# Tuning an antibody against a bacterial DUF433 protein

The surface this antibody covers joins the target's N-terminal helix and neighboring loops to a helix later in the chain, mixing lysines with tyrosines and small nonpolar side chains. The target is a bacterial DUF433 domain-containing protein, and the binder is an antibody Fv.

Target sequence: MPKALKNYISYNPSILSGNATVSGTRIPVDRVFSLVKQGYSTSSLEEEFPHVEPKKIQNLIAYLMRAGLDAYETSRKIQVTS

Starting antibody: VH: EVKLEESGGGLVQPGGSMKLSCVASGFTVNEYYMNWVRQSPEKGLEWVAEIYLWGGRVGTHYAESVKGRFTISRDDSKSSVYLQMNNLRPEDTGIYYCTREGEGTPAYWGQGTLVTVSA VL: DIVLTQSPASLAVSLGQRATISCRASESVELFFDSFMNWFQQKPGQPPKLLIYSADNLESGVPARFSGSGSGTDFSLNIHPMEEDDIAMYFCQQSNEYPVTFGGGTKLEIK

Here is the predicted structure of the unmutated complex.
């Protein structure tokens, strides 16, 4: 994993029992994922979390898109090799 | 107040070993990326090693020049980070700083501890 | 490895004038909408002190006469007006990729 990529998600043992949060916040990554699944746009997410810098929301969405692409590519490679 | 204090430096012969300590206060060590950075007149500032927590697991990274010889470790109960240095070489000579990195930024540095590797 | 090339290596600036220090990266130090470029000041016998983070953000407690700019591979530190307290070494640093790397430094003096 690239070094800079680790700056967007935090695993802090004292927050949510060490579950993933948006770095610098107590917001569960799973909550953001759930809202995205409901069809929230970037701007709707910014409204939902008004105390979070908009750039942090934008970066998190970019992070999720990259993570999803990486997961898809891994799944495709497994199918090809079997 | 965030504070980092390094110790354990000194004079050592080439091929020798040394263990550096960094005691942290004002924050919880496992919540941040902790690093060792060294400085010498010949090479300037050089990143050495990093230790972090990711997905509940400890991760480490090393500069190529120290890989296999140095080991970064952490004791959360003592709020401490360590650097075990083996098979030391003259080019490892320098001031070793402990740093706390948040979101890609090493904003906090200790005062450093001097390591001299000389015959 | 991302190599950071600082210029000039040494700079003398009159009090009250502008000092500009350049840092050029061999590869982009950006990810998504962030730049992972920082600037440090170092005085003799002291550790480096953070001045600017993420290319252009002033660290808390740092005087407003310090500013940073740039993107991609080209970055600058600007000091205006120059004061005696600013006599120091200055370093750029990237944390975009392992290994973390630093520039070679710029010595800033009063002319």
């Amino acid at each position: 994993m690239p070094k800079a990529l680790k700056n967007y998600i935090s695993y802090n043992p004292s927050i949510l029992s060490g579950n993933a949060t948006v770095s610098g916040t107590r917001i569960p990554v799973d909550r953001v994922f759930s809202l995205v699944k409901q069809g929230y746009s970037t701007s709707s997410l910014e409204e939902e979390f008004p105390h979070v810098e908009p750039k942090k929301i934008q970066n998190l969405i970019a992070y999720l898109m990259r993570a999803g692409l990486d997961a898809y590519e891994t799944s495709r490679k497994i199918q090809v090799t079997s | 107040e965030v504070k980092l204090e390094e110790s354990g430096g000194g004079l050592v012969q080439p091929g020798g070993s040394m263990k550096l300590s960094c005691v942290a206060s004002g924050f919880t060590v496992n919540e941040y990326y902790m690093n060792w950075v060294r400085q010498s007149p010949e090479k300037g500032l050089e990143w050495v090693a990093e230790i972090y927590l990711w997905g509940g697991r400890v991760g480490t990274h090393y500069a190529e020049s120290v890989k296999g010889r140095f080991t970064i470790s952490r004791d959360d109960s003592k709020s401490s980070v360590y650097l075990q240095m083996n098979n030391l070489r003259p080019e490892d000579t320098g001031i070793y700083y402990c740093t706390r990195e948040g979101e890609g930024t090493p904003a906090y540095w200790g005062q450093g501890t001097l390591v001299t590797v000389s015959a | 490895d991302i190599v950071l090339t600082q210029s000039p290596a040494s700079l003398a600036v009159s009090l009250g004038q502008r000092a500009t220090i350049s840092c050029r990266a061999s590869e982009s130090v950006e990810l998504f909408f962030d730049s992972f470029m920082n600037w440090f000041q170092q005085k003799p016998g002291q550790p480096p002190k953070l001045l600017i983070y993420s290319a252009d953000n002033l660290e808390s407690g740092v005087p407003a006469r310090f500013s940073g700019s740039g993107s991609g591979t080209d970055f600058s530190l600007n000091i205006h007006p120059m004061e005696e307290d600013d006599i120091a070494m200055y370093f750029c640093q990237q944390s975009n990729e392992y290994p973390v790397t630093f520039g070679g430094g710029t010595k800033l003096e009063i002319k």

All structures and effects here come from computation, not from experiment. Numbering runs sequentially along each chain. Antibody residues are marked heavy-chain or light-chain, and unmarked residues belong to the target. Each variant is compared with the parent sequence, the best design up to that point.

## Light-chain Glu59→His + Asn96→Leu + Tyr98→Asp

Light-chain Glu59 has no steady target contact, light-chain Asn96 hydrogen-bonds backbone to backbone with Ala4, and light-chain Tyr98 rests against Lys3. True or false: these mutations cost binding.

Prediction: True, much binding is lost.

No reliable complex emerges. Aspartate complements lysine's charge, but may be too short to replace a ring lying along its side chain.

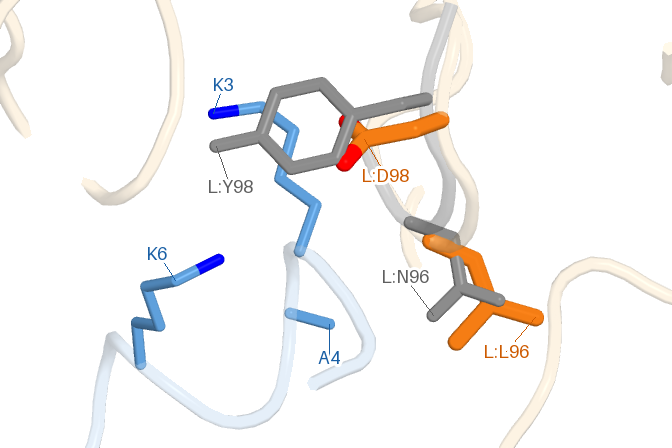
Light-chain Tyr98→Asp + Asn96→Leu on the parent's pose near Lys3, Ala4 and Lys6, with old side chains gray, new ones orange and target residues blue. In every panel, a dashed line is a polar contact in that particular model; the text goes by what most predictions agree on, which may be fewer bonds.

## Heavy-chain Trp54→Tyr + Gly55→Ser + light-chain Ser95→Thr

Heavy-chain Trp54 covers Met1, Lys6, Ile9 and Tyr11. Heavy-chain Gly55 grazes Tyr11, and light-chain Ser95 grazes Lys3 and Ala4. Is this variant an improvement or a regression?

Prediction: A large regression.

Its placement is uncertain, and the contacts do not explain why such modest changes cost so much.

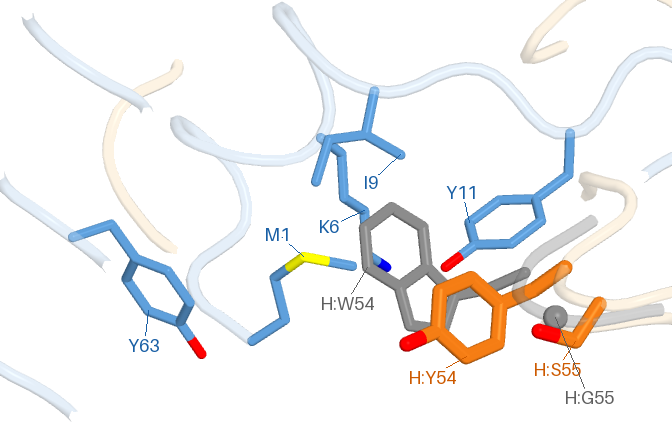
Heavy-chain Trp54→Tyr + Gly55→Ser near Lys6, Ile9 and Tyr11.

## Heavy-chain Trp54→Tyr + light-chain Glu30→Lys + Asn96→Leu

Heavy-chain Trp54 spans Met1, Lys6, Ile9 and Tyr11, light-chain Glu30 has no steady partner, and light-chain Asn96 bonds to Ala4 through its backbone. Before ordering this variant, ask: does it hurt binding?

Prediction: No, it helps, and becomes the parent sequence.

Heavy-chain Tyr54 keeps Lys6 and Tyr11, light-chain Lys30 stays clear of the target, and light-chain Leu96 adds a backbone bond to Lys3. That closer backbone pairing may outweigh losses elsewhere: heavy-chain Tyr33's bond to Lys6, heavy-chain Leu53's contact with Pro13 and heavy-chain Glu103's salt bridge to Lys56.

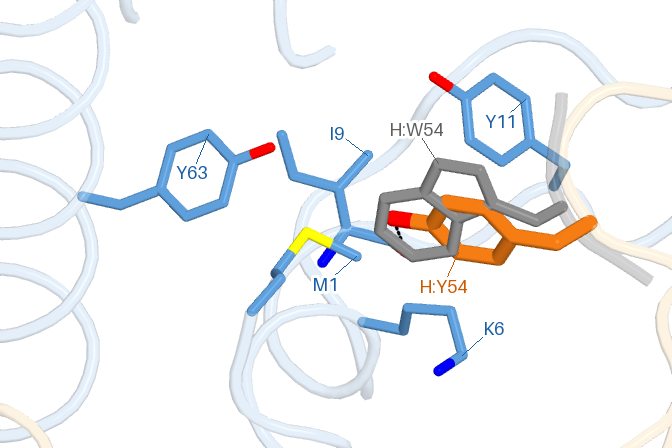
Heavy-chain Trp54→Tyr near Met1, Lys6, Ile9 and Tyr11.

## Heavy-chain Gly104→His + light-chain Phe33→Leu + Asp34→Ser

Heavy-chain Gly104 skims Asn7. Light-chain Phe33 lies against Lys55, Gln58 and Asn59, with backbone bonds to Lys55 and Asn59. Light-chain Asp34 hydrogen-bonds to Tyr8 and Asn59 and forms a salt bridge with Lys55. Is this a gain-of-binding variant?

Prediction: No, it loses binding heavily.

The model finds no convincing fit. Serine cannot supply the salt bridge, and histidine may crowd the space glycine leaves.

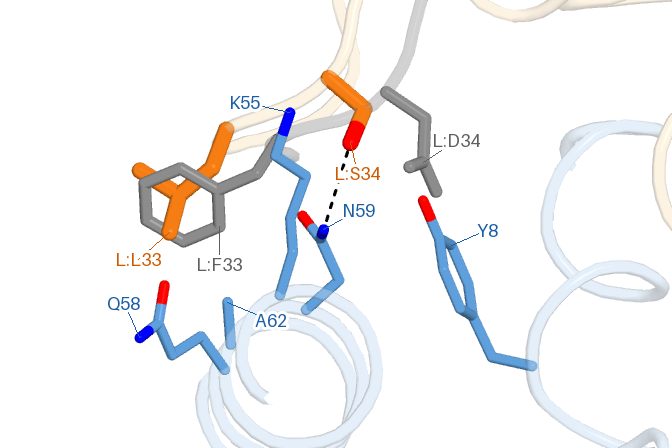
Light-chain Phe33→Leu + Asp34→Ser near Tyr8, Lys55, Gln58 and Asn59.

## Heavy-chain Tyr33→Phe + light-chain Leu31→Asn + Phe32→Tyr

Heavy-chain Tyr33 touches Lys6. Light-chain Leu31 contacts Ala4, Leu5 and Tyr8, while light-chain Phe32 nestles among Leu5, Tyr8, Ala62, Tyr63 and Arg66. Are these mutations deleterious to binding?

Prediction: Yes, severely.

The complex is poorly defined. Both light-chain mutations bring polar groups to a largely nonpolar patch, where burying them is probably costly.

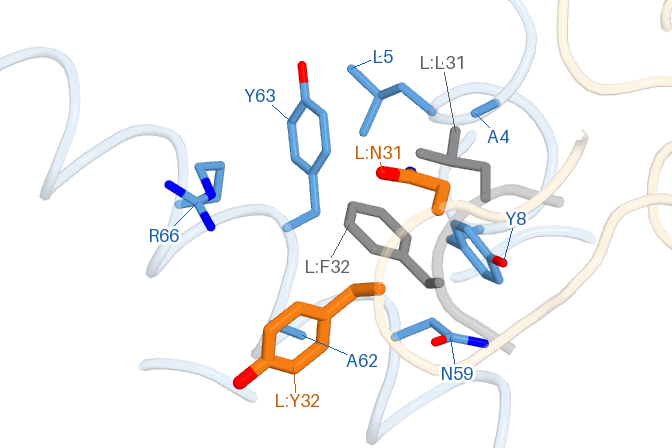
Light-chain Phe32→Tyr + Leu31→Asn near Leu5, Tyr8, Ala62 and Tyr63.

## Heavy-chain Tyr54→Trp + Arg57→Lys + light-chain Tyr98→Asp

Heavy-chain Tyr54 meets Lys6 and Tyr11, and heavy-chain Arg57 has no lasting contact. Light-chain Tyr98 leans on Lys3 and hydrogen-bonds to Lys6. True or false: this variant gives up binding.

Prediction: True, by a wide margin.

No dependable pose results. Tryptophan is tolerated in the starting design, so suspicion falls more on light-chain Asp98, now in a second losing variant.

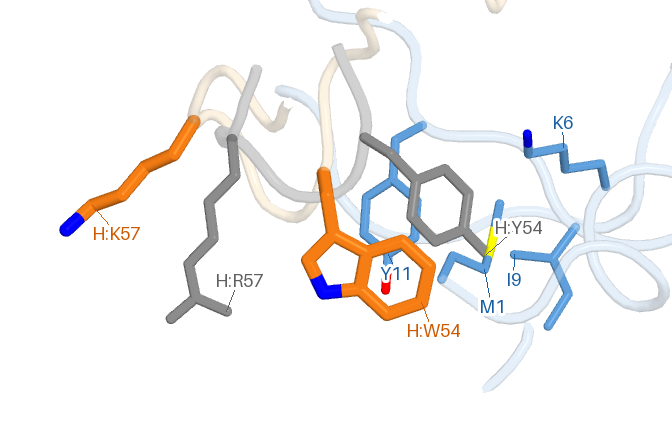
Heavy-chain Tyr54→Trp + Arg57→Lys near Lys6, Ile9 and Tyr11.

## Heavy-chain Glu31→Phe + Glu50→Leu + Gly104→Thr

Heavy-chain Glu31 touches Asn12 and hydrogen-bonds to Ser14, heavy-chain Glu50 pairs with Lys3, and heavy-chain Gly104 brushes Asn7. Does binding improve or regress?

Prediction: It regresses sharply.

The antibody has no clear placement. Replacing both glutamates with nonpolar residues likely deprives Ser14 of a hydrogen bond and Lys3 of a countercharge.

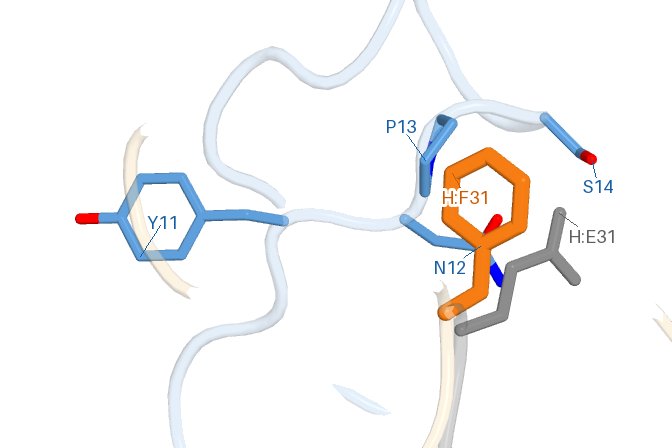
Heavy-chain Glu31→Phe on the parent's pose near Asn12, Pro13 and Ser14.

## Heavy-chain Tyr54→Asp + light-chain Leu31→Tyr + Glu97→Ala

Heavy-chain Tyr54 covers Lys6 and Tyr11. Light-chain Leu31 fits against Ala4, Leu5 and Tyr8, bonding to Tyr8 through its backbone, and light-chain Glu97 just reaches Lys3. Would ordering this variant mean sacrificing binding?

Prediction: Yes, binding suffers greatly.

The pose is unresolved. Aspartate offers little packing surface, while tyrosine may be too bulky for leucine's place.

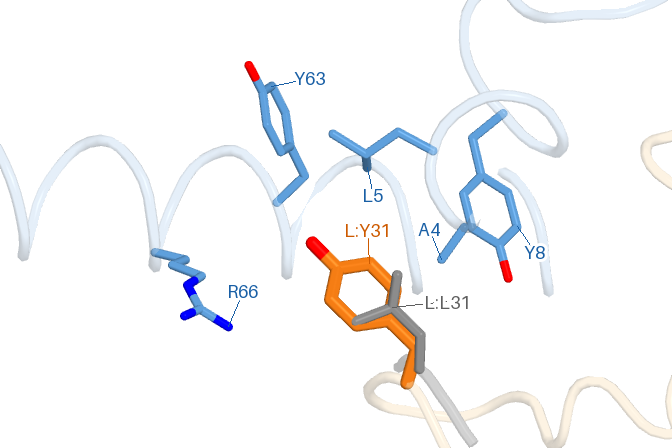
Light-chain Leu31→Tyr near Ala4, Leu5 and Tyr8.

## Heavy-chain Tyr54→Phe + light-chain Phe32→Tyr + Phe36→Ile

Heavy-chain Tyr54 contacts Lys6 and Tyr11, light-chain Phe32 fills the patch around Leu5 and Tyr63, and light-chain Phe36 meets Ala4 and Tyr8. Should this count as a gain of binding?

Prediction: No, it is a large loss.

No trustworthy complex forms. The added light-chain hydroxyl may fit badly, though either other mutation could contribute.

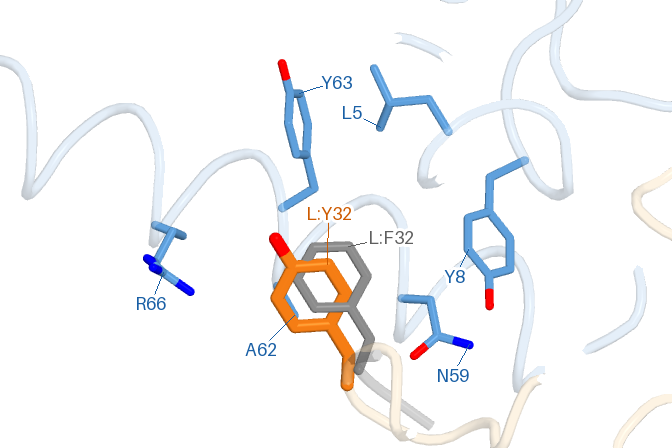
Light-chain Phe32→Tyr near Leu5, Tyr8, Ala62, Tyr63 and Arg66.

## Heavy-chain Tyr33→Phe + light-chain Ser95→Thr + Leu96→Met

Heavy-chain Tyr33 rests on Lys6, light-chain Ser95 skims Lys3 and Ala4, and light-chain Leu96 pairs with their backbones. Is this combination deleterious?

Prediction: No, it is advantageous, and becomes the parent sequence.

Heavy-chain Phe33 keeps Lys6, light-chain Thr95 presses against Lys3, and light-chain Met96 reaches Pro2 while preserving the backbone bonds. Heavy-chain Glu103 regains Lys56, heavy-chain Gly104 bonds to Asn7 and light-chain Asp34 settles against Tyr8, although light-chain Tyr98 releases Lys6. A snugger fit around the target's N-terminus plausibly explains the gain, but no mutation is isolated.

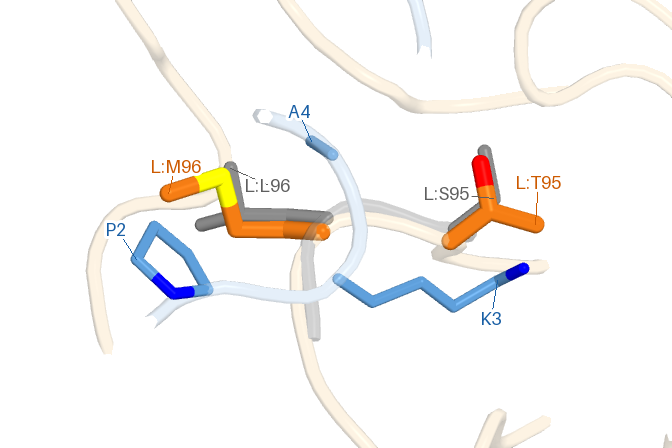
Light-chain Leu96→Met + Ser95→Thr near Pro2, Lys3 and Ala4.

## Heavy-chain Glu31→Asp + Tyr54→Trp + light-chain Asp34→His

Heavy-chain Glu31 hydrogen-bonds to Asn12 and Ser14, and heavy-chain Tyr54 now also bonds to Ile9's backbone. Light-chain Asp34 links Tyr8, Lys55 and Asn59. True or false: binding drops with these mutations.

Prediction: True, it drops steeply.

The docking is uncertain. Histidine removes the negative charge facing Lys55, tryptophan lacks tyrosine's hydroxyl, and the shorter aspartate may miss its partners.

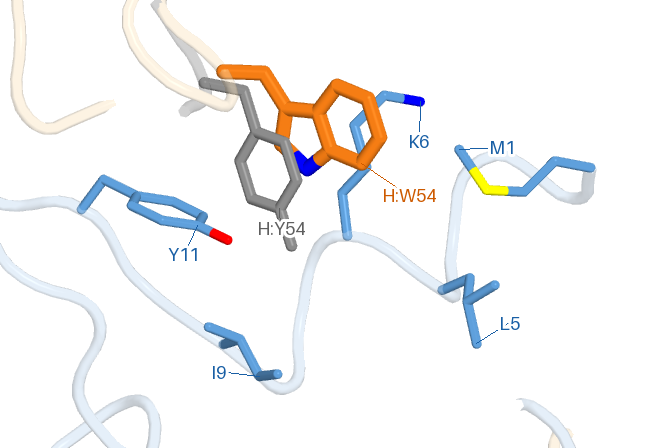
Heavy-chain Tyr54→Trp on the parent's pose near Lys6, Ile9 and Tyr11.

## Heavy-chain Phe33→Tyr + light-chain Phe32→Tyr + Tyr98→Asn

Heavy-chain Phe33 contacts Lys6, light-chain Phe32 sits among Leu5, Tyr8, Ala62, Tyr63 and Arg66, and light-chain Tyr98 flanks Lys3. Is the result an advance or a setback for binding?

Prediction: A major setback.

No stable placement appears. Heavy-chain Tyr33 is present in earlier parents, making the light-chain mutations the likelier causes.

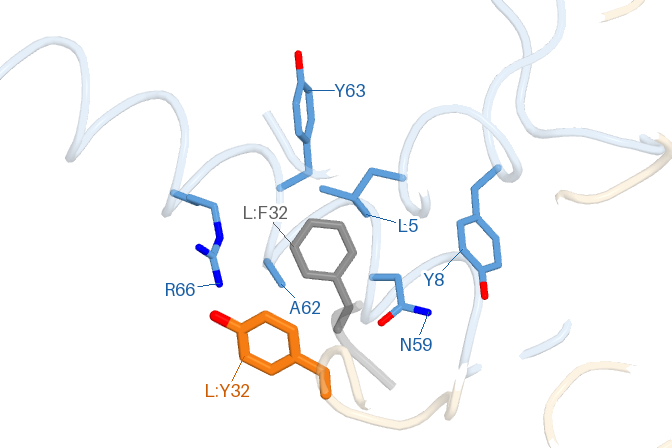
Light-chain Phe32→Tyr beside Leu5, Tyr8, Ala62 and Tyr63.

## Heavy-chain Gly55→Ser + Arg57→Lys + light-chain Phe36→His

Heavy-chain Gly55 grazes Tyr11, heavy-chain Arg57 has no steady partner, and light-chain Phe36 lies against Ala4, Asn7 and Tyr8. Before this goes on the order sheet, does it harm binding?

Prediction: No, it helps, and becomes the parent sequence.

Heavy-chain Ser55 settles against Tyr11, while heavy-chain Lys57 stays out of contact. Light-chain His36 keeps Ala4 and Tyr8 and adds hydrogen bonds to Asn7 and Tyr8, suggesting that a polar ring suits this spot. The parent now includes all the mutations of the second variant, so their effect appears to depend on the surrounding sequence.

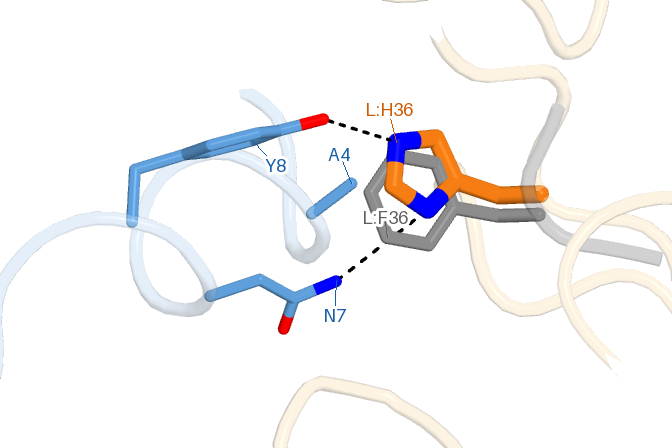
Light-chain Phe36→His near Ala4, Asn7 and Tyr8.

## Heavy-chain Phe33→Leu + light-chain Phe32→Leu + Thr95→Phe

Heavy-chain Phe33 leans on Lys6, light-chain Phe32 bridges the helices bearing Leu5 and Tyr63, and light-chain Thr95 lightly touches Lys3 and Ala4. Does this variant gain binding?

Prediction: No, it loses a great deal.

The model cannot place it reliably. Leucines may underfill the spaces the rings occupy, and light-chain Phe95 may crowd its neighbors.

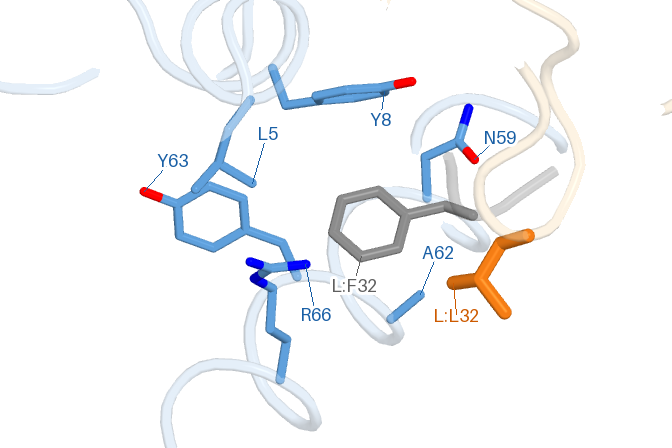
Light-chain Phe32→Leu on the parent's pose near Leu5, Tyr8, Ala62 and Tyr63.

## Heavy-chain Ser55→Arg + light-chain Phe32→Tyr + Tyr98→Val

Heavy-chain Ser55 touches Tyr11, light-chain Phe32 contacts Leu5, Tyr8, Ala62, Tyr63 and Arg66, and light-chain Tyr98 meets Lys3. Are these mutations detrimental?

Prediction: Yes, strongly.

Heavy-chain Arg55 and light-chain Val98 keep their partners, but light-chain Tyr32 loses Leu5 and Arg66. Also gone are heavy-chain Tyr54's bond to Ile9, light-chain Phe33's backbone bond to Lys55 and light-chain Asp34's packing against Tyr8. The extra hydroxyl may unseat the ring and shift its loop.

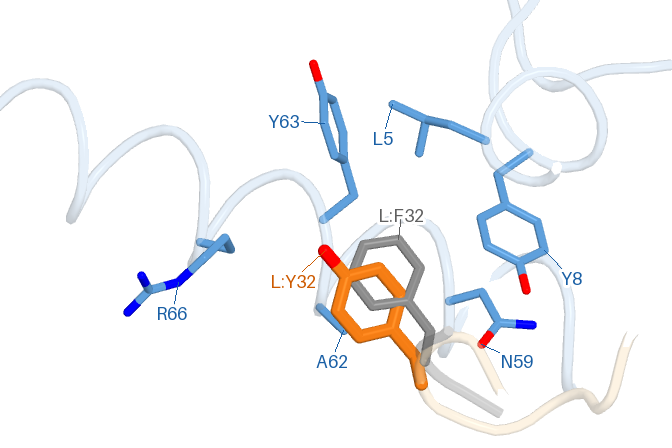
Light-chain Phe32→Tyr near Leu5, Tyr8, Tyr63 and Arg66.

## Light-chain Phe32→Tyr + His36→Ser + Tyr98→Asn

Light-chain Phe32 occupies the patch around Leu5 and Tyr63, light-chain His36 bonds to Asn7 and Tyr8, and light-chain Tyr98 borders Lys3. True or false: this variant weakens binding.

Prediction: True, substantially.

No credible pose is found. Removing two rings probably strips away packing, on top of the recurring hydroxyl at light-chain position 32.

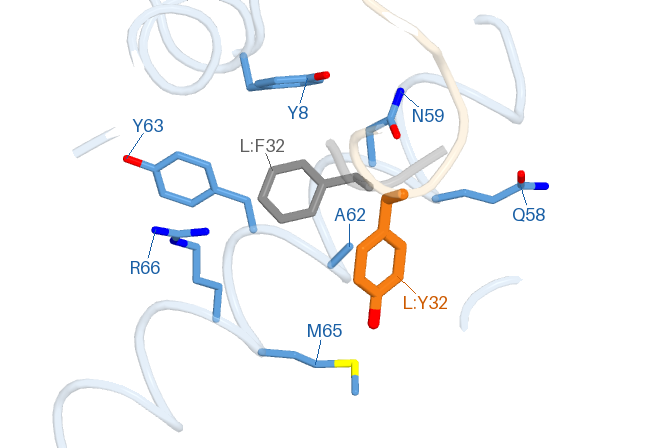
Light-chain Phe32→Tyr on the parent's pose near Tyr8, Ala62, Tyr63 and Arg66.

## Heavy-chain Asn30→Asp + Glu31→Asp + light-chain Tyr98→Pro

Heavy-chain Asn30 brushes Pro13. Heavy-chain Glu31 contacts Asn12 and Pro13 and bonds to Ser14, while light-chain Tyr98 rests against Lys3. Is this an improvement or a regression?

Prediction: A large regression.

The complex is again ill defined. Heavy-chain Asp31 may fall short of Ser14, and proline removes the ring beside Lys3 while constraining the loop.

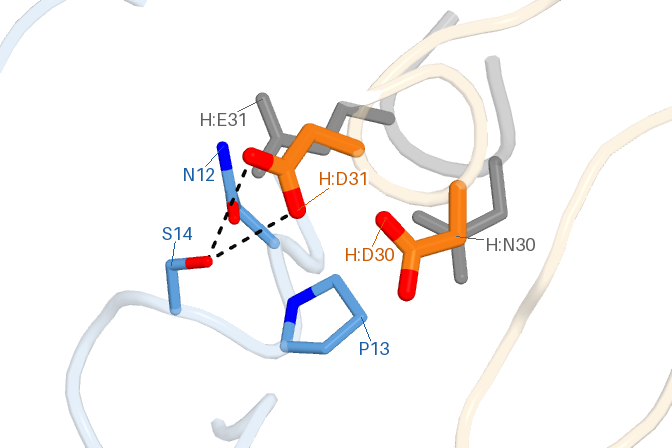
Heavy-chain Glu31→Asp + Asn30→Asp near Asn12, Pro13 and Ser14.

## What this target wants

The best design carries heavy-chain Tyr33→Phe + Trp54→Tyr + Gly55→Ser + Arg57→Lys and light-chain Glu30→Lys + Phe36→His + Ser95→Thr + Asn96→Met. It is predicted to bind far better than the start, with a confidently modelled interface.

Final antibody: VH: EVKLEESGGGLVQPGGSMKLSCVASGFTVNEYFMNWVRQSPEKGLEWVAEIYLYSGKVGTHYAESVKGRFTISRDDSKSSVYLQMNNLRPEDTGIYYCTREGEGTPAYWGQGTLVTVSA VL: DIVLTQSPASLAVSLGQRATISCRASESVKLFFDSHMNWFQQKPGQPPKLLIYSADNLESGVPARFSGSGSGTDFSLNIHPMEEDDIAMYFCQQTMEYPVTFGGGTKLEIK

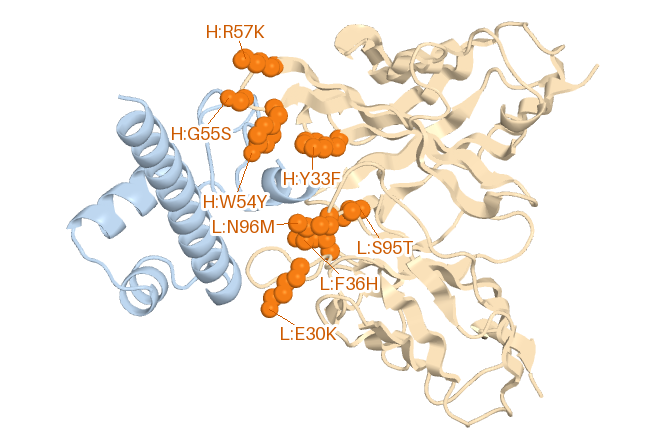
The final complex, with the target pale blue, the antibody pale orange and side chains that differ from the start as orange spheres.

The predictions favor nonpolar light-chain Leu31 and Phe32 against Leu5, Tyr8, Ala62 and Tyr63, with light-chain Phe33 along Lys55, Gln58 and Asn59. The target's lysines meet acids: heavy-chain Glu50 and Glu101 at Lys3, heavy-chain Glu103 at Lys56 and light-chain Asp34 at Lys55. Rings also flank lysines, with light-chain Tyr98 at Lys3 and heavy-chain Phe33, Tyr52 and Tyr54 at Lys6.

The favored polar contacts are light-chain His36 with Asn7 and Tyr8, heavy-chain Tyr54 with Ile9's backbone and heavy-chain Glu31 with Ser14. Light-chain Met96 reaches Pro2 and pairs with the backbone of Lys3 and Ala4.

The predictions disfavor replacing light-chain Phe32, even with tyrosine, or light-chain Leu31 and Tyr98. They also disfavor removing or shortening the interface acids tested, and enlarging heavy-chain Gly104. Because mutations always come in groups, these preferences remain inferences about the individual positions.